# A nanobody against a DUF559 protein from Oceanithermus

The target was a DUF559 domain-containing protein from Oceanithermus, possibly a single domain of it. Its site comprised a β-strand, neighbouring helices and adjoining loops.

Target sequence: MPVPYRKDLVTLARKLRKNPTEPEKKLWFACLRRLKQLKGVKVYRQRPMLDYIVDFELRDAKIVVEIDGDSHYLEEASRTKDAQRDAALAEYGYKVVRFTNEQVMKEAEWVCEVIYRLITERLSV

Starting nanobody: QVQLQESGGGLVQAGGSLRLSCAASGRTSSIDAMGWFRQAPGKEREFVAAILWFIGLTKYVDSVKGRFTISRDNSKNTVYLEMNSLKPEDTAVYYCGAQVHGDMVVDPPSYYDYWGQGTQVTVSS

Residues are numbered sequentially along each chain, not by an antibody scheme. Initially, the binder's CDR2 lay against the target helix bearing Trp110 and Val114, while CDR3 paired with the target backbone at Arg98. All structures were predicted, and every outcome came from comparing computed interfaces, not from measurement. Each variant was built on, and judged against, the best design so far: the current lead.

## M104L and V105K

The M104L and V105K variant ranked worse than the start. Binder Met104 had rested against target Val97, Phe99 and Val114, and binder Val105 against target Gln103. The variant could not be placed reliably, and neither substitution could be singled out.

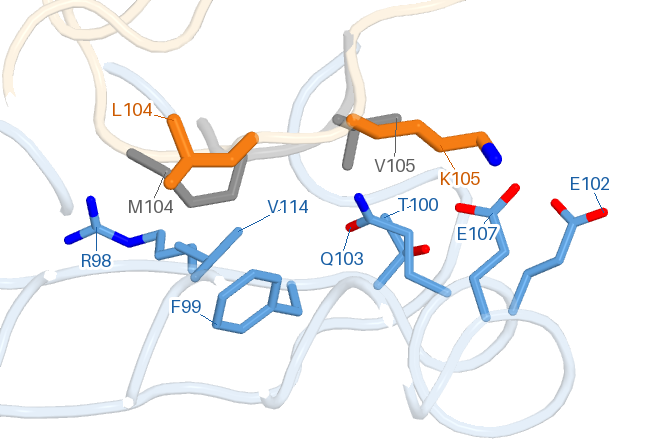
M104L and V105K near target Phe99 and Gln103, with old side chains gray, new ones orange and target residues blue. Dashes in these pictures mark polar contacts in a single prediction; the discussion ignores those that don't recur across predictions.

## D113M

Computed binding went up with D113M, which became the current lead. This CDR3 substitution exchanged a salt bridge to target Arg79 for a glancing contact. The contacts do not explain the gain, although exposed ion pairs often scarcely repay their desolvation.

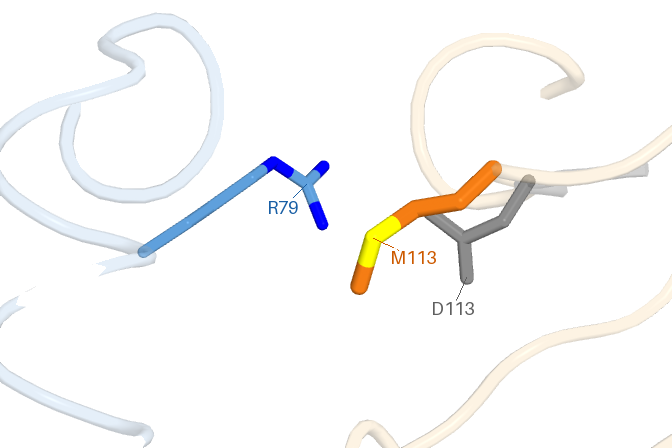
D113M beside target Arg79.

## L57Y, G102A, V106T and D107Q

Together, L57Y, G102A, V106T and D107Q ranked far lower. Binder Leu57 had covered target Trp110, Glu113 and Val114, while binder Gly102 paired with the target strand. Added bulk at either position may have interfered, but no dependable complex emerged to show it.

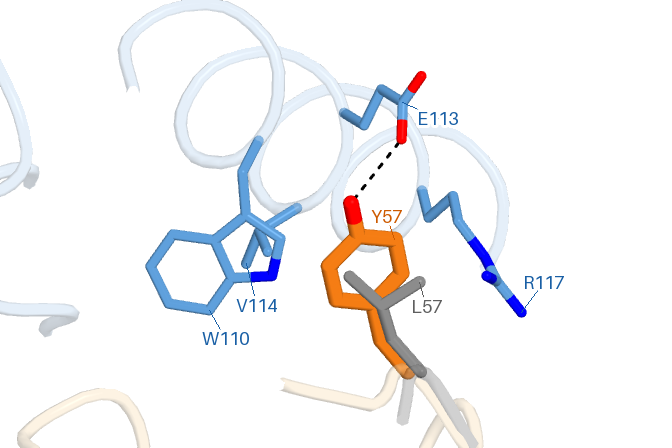
L57Y near target Trp110, Glu113 and Val114.

## L52N, I55E, L57R and Y111L

The predicted effect of L52N, I55E, L57R and Y111L was strongly negative. The three aliphatic CDR2 residues had surrounded target Val114, and binder Tyr111 had met target Tyr73. The new binding mode was uncertain; making a hydrophobic cluster polar was a plausible cause.

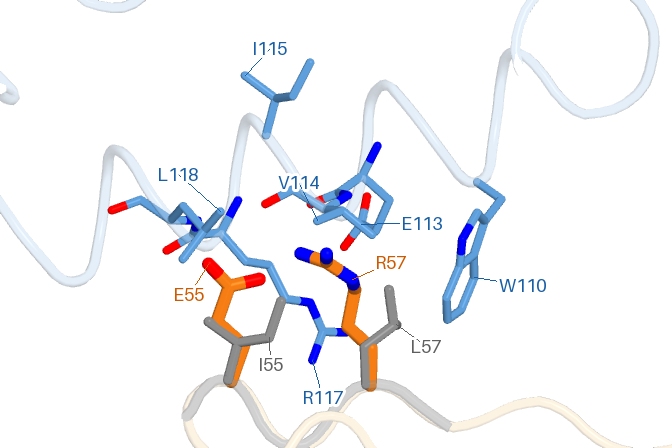
L57R and I55E laid onto the earlier pose, near target Val114 and Arg117.

## D32Y, L52I, G56T and D107N

With D32Y, L52I, G56T and D107N, computed binding was essentially unchanged, and the current lead stayed. In CDR1, Tyr32 replaced a salt bridge to target Lys95 with packing. Binder Ile52 kept target Trp110 but lost Val114, binder Thr56 gained a backbone hydrogen bond with target Arg117, and binder Asn107 removed a like charge near target Glu107. Gains and losses may have cancelled.

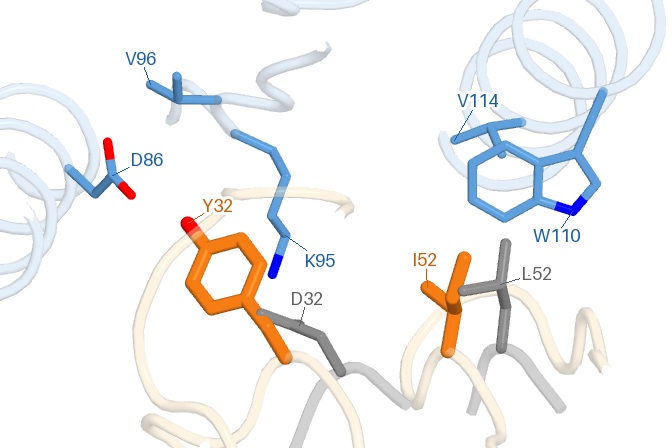
D32Y and L52I near target Lys95, Trp110 and Val114.

## L52F

L52F alone was far inferior by the score. Binder Leu52 had nestled against target Trp110 and Val114, whereas phenylalanine yielded no trustworthy placement. Since both are hydrophobic, the ring's size or shape was probably responsible.

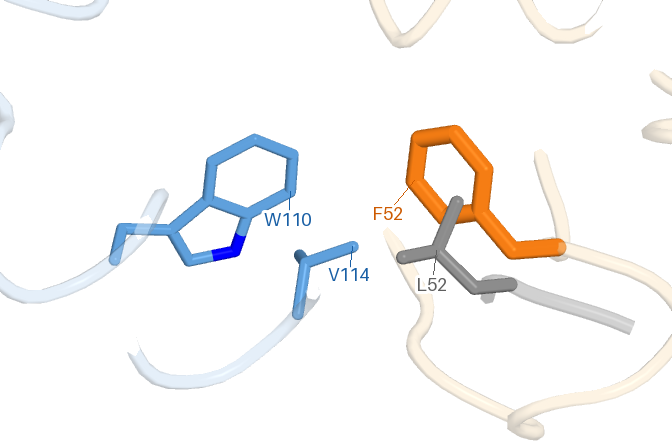
L52F beside target Trp110 and Val114.

## L57V, H101S, G102S and V105K

The variant carrying L57V, H101S, G102S and V105K ranked higher and became the current lead. Binder Ser102 preserved the backbone pairing and added hydrogen bonds to target Asp86 and Arg98, polar partners suited to a hydroxyl. Binder Val57 retained its helix contacts and reached target Arg117, binder Lys105 still met target Gln103, and binder position 101 lost its backbone bond. The new hydrogen bonds may have helped, but no substitution was isolated.

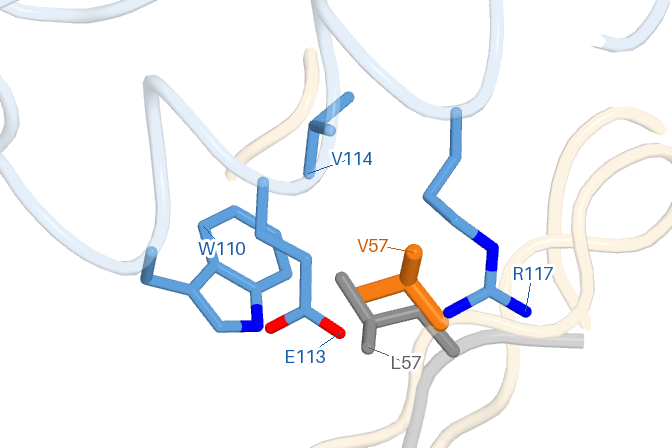
L57V near target Trp110, Val114 and Arg117.

## M104L

Computed binding went down sharply with M104L alone. Binder Leu104 kept methionine's backbone bonds and its contacts with target Val97 and Phe99, but no longer leaned on Arg98. Binder Ser102 lost target Val96, and binder Asp107 approached the like-charged target Glu107. These modest shifts hardly explain so large a fall.

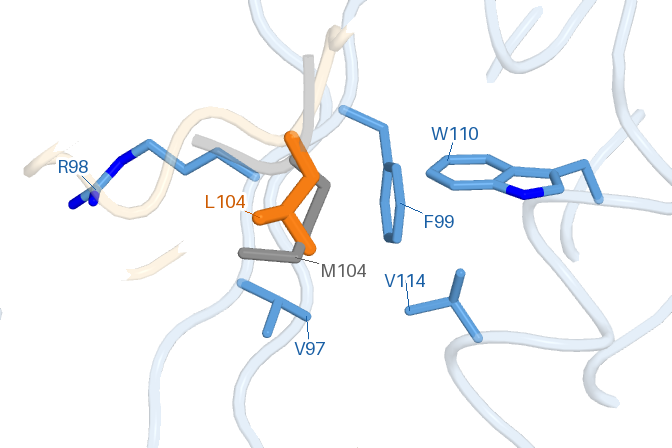
M104L near target Val97, Arg98 and Phe99.

## F54Y, I55L, D103E and Y111H

F54Y, I55L, D103E and Y111H had a negative predicted effect. Binder Leu55 exchanged target Val114 for Glu121, while binder Tyr54 and His111 found no lasting partners. Binder Glu103 gained a salt bridge to target Arg79, perhaps outweighed by the lost bridge to target Lys95 and hydrogen bond to target Asp86.

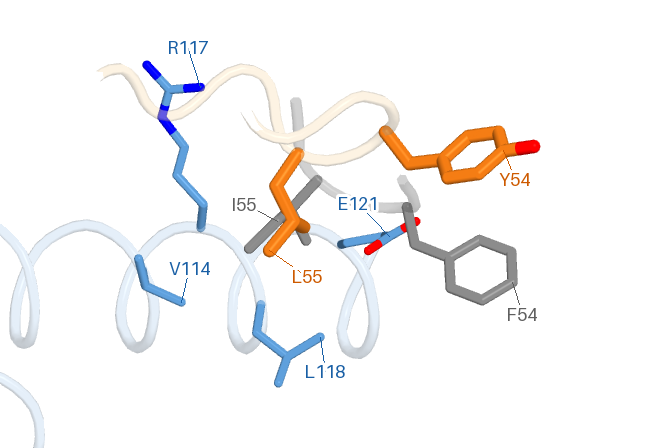
I55L and F54Y near target Val114, Leu118 and Glu121.

## D32Q, D103T and M104L

Combining D32Q, D103T and M104L ranked far better, and all three were carried forward. Binder Asp103 had sat near target Asp68 and Asp82; threonine removed that charge and settled against target Tyr73. Binder Gln32 hydrogen-bonded to target Lys95 in place of the salt bridge, binder Leu104 held the strand, and binder Lys105 gained a bridge to target Glu102. Because M104L alone had ranked far lower, its companions apparently compensated or changed its setting, plausibly by relieving repulsion.

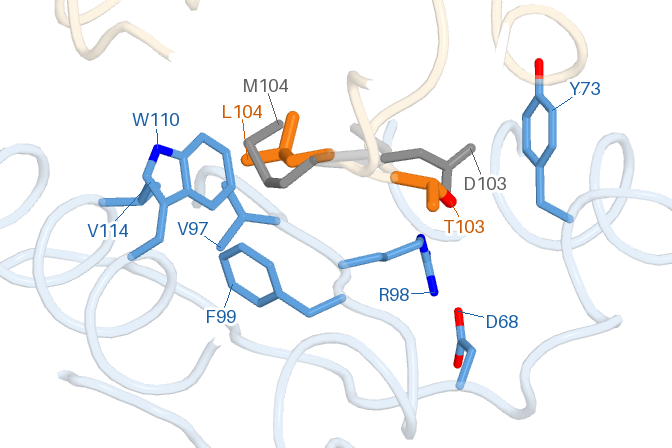
M104L and D103T near target Asp68, Tyr73 and Phe99.

## S102G and T103W

The pair S102G and T103W ranked far worse. Binder Trp103 spread across target Asp68, His72, Tyr73 and the strand, but binder Gly102 lacked the hydroxyl that had engaged target Asp86 and Arg98. The bridge to target Glu102 also vanished. Broader packing seemingly could not replace these polar interactions.

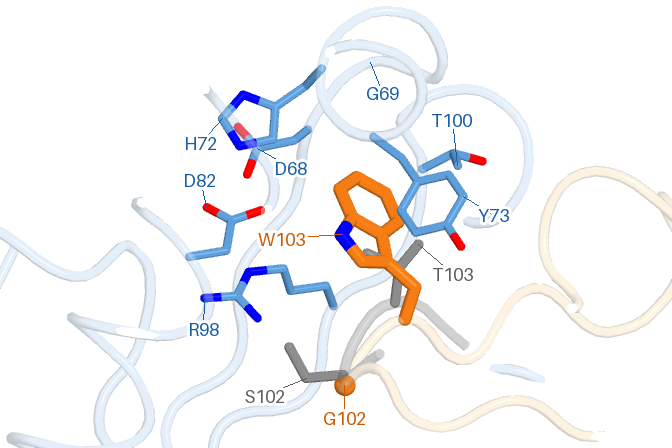
T103W and S102G near target His72, Tyr73 and Arg98.

## I55Q and T103S

I55Q with T103S sent computed binding steeply down. Binder Ile55 had lain along target Val114, Arg117, Leu118 and Glu121, and binder Thr103 against target Tyr73. Both substitutions reduced hydrophobic character, a possible reason why no reliable arrangement was found.

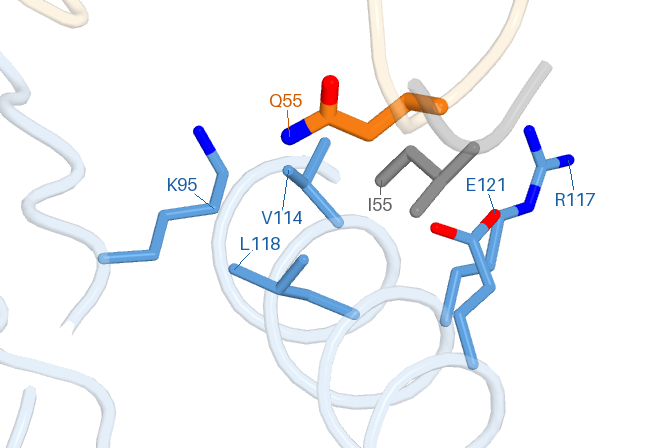
I55Q near target Val114, Arg117 and Leu118.

## V100L and M113D

The predicted effect of V100L and M113D was about neutral, so neither was kept. Binder position 100 had no consistent target contact with either side chain. Binder Asp113 hydrogen-bonded to target Tyr73, which methionine had only grazed. Methionine's earlier advantage may therefore have depended on context.

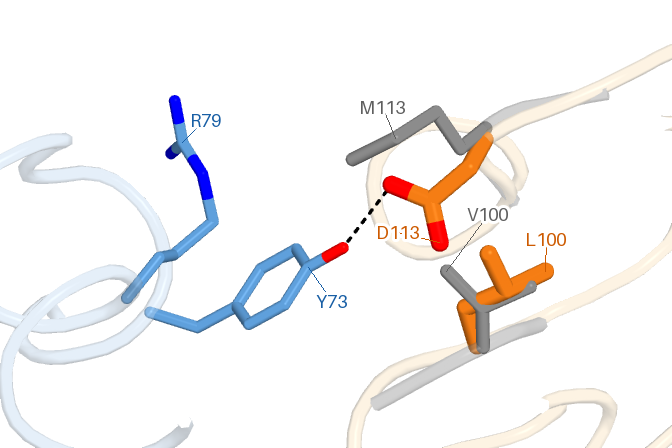
M113D and V100L with target Tyr73 and Arg79.

## T58S, K59Y and D107S

By the score, T58S, K59Y and D107S were far inferior. Binder Ser58 lost the backbone hydrogen bond to target Trp110, and binder Tyr59 reduced a salt bridge with target Glu107 to a hydrogen bond. Removing the like charge of binder Asp107 apparently did not compensate.

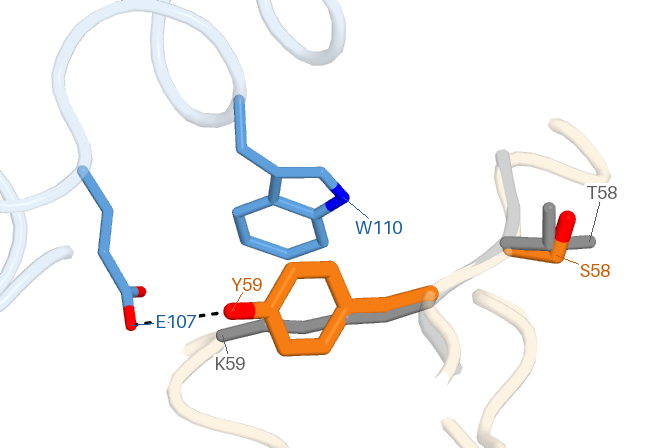
K59Y and T58S beside target Glu107 and Trp110.

## F54H, G56E, T58Y and K59M

The CDR2 substitutions F54H, G56E, T58Y and K59M ranked much lower. Binder Phe54 had contacted target Lys95 and Leu118, binder Gly56 had brushed target Arg117, and binder Thr58 and Lys59 had engaged target Trp110. Methionine could not preserve the bridge to target Glu107, though the modelled complex was too uncertain to establish a cause.

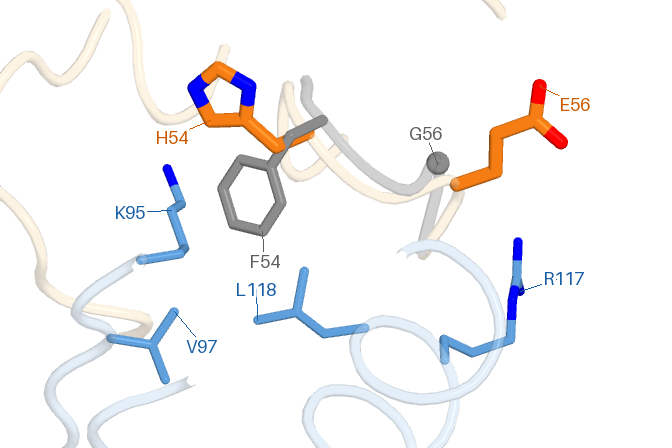
F54H and G56E laid onto the earlier pose, near target Lys95, Arg117 and Leu118.

## W53V and Q99L

W53V and Q99L had a positive predicted effect and were retained. Neither CDR2 position 53 nor CDR3 position 99 touched the target persistently, before or after, so contacts leave the gain unexplained. An influence on loop conformation is possible.

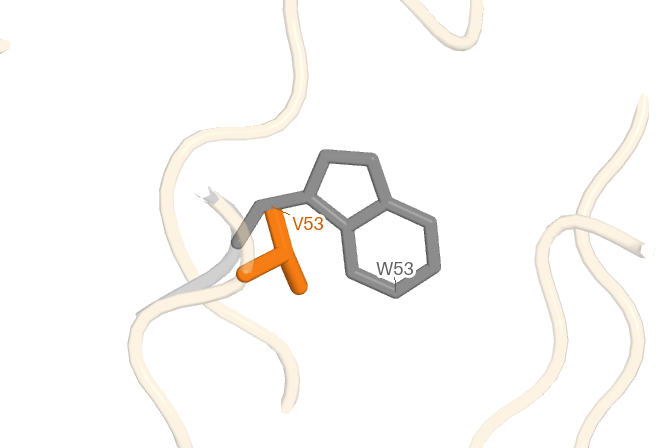
W53V, with no target residue close enough to be drawn.

## The resulting design

This last variant was the best overall and ranked far better than the start, with a confidently predicted interface. It carried D32Q, W53V, L57V, Q99L, H101S, G102S, D103T, M104L, V105K and D113M.

Final sequence: QVQLQESGGGLVQAGGSLRLSCAASGRTSSIQAMGWFRQAPGKEREFVAAILVFIGVTKYVDSVKGRFTISRDNSKNTVYLEMNSLKPEDTAVYYCGALVSSTLKVDPPSYYMYWGQGTQVTVSS

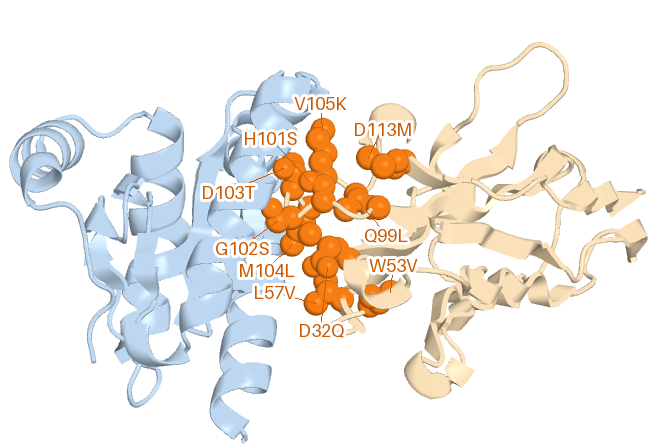
The final complex, with target pale blue, binder pale orange and side chains that differ from the start as orange spheres.

## What the predictions favor

Against the target helix bearing Trp110 and Val114, the predictions favor aliphatic binder side chains: Leu52, Ile55 and Val57. Beside them, binder Thr58 supplies a backbone bond to target Trp110, and binder Lys59 a positive charge for target Glu107.

Along the target strand, they favor backbone pairing with Arg98 through binder positions 102 and 104. The preferred CDR3 has a small hydroxyl at 102 for target Asp86 and Arg98, a compact neutral residue at 103 against target Tyr73, a hydrophobic residue at 104 over target Val97 and Phe99, and lysine at 105 near target Glu102. Most of these preferences rest on combined substitutions.

The predictions argue most directly against phenylalanine at binder position 52, and against adopting Leu104 regardless of its surroundings. Less directly, they discourage making the CDR2 cluster polar, removing the binder's Lys59 charge or Ser102 hydroxyl, and placing an acid near target Asp68 and Asp82.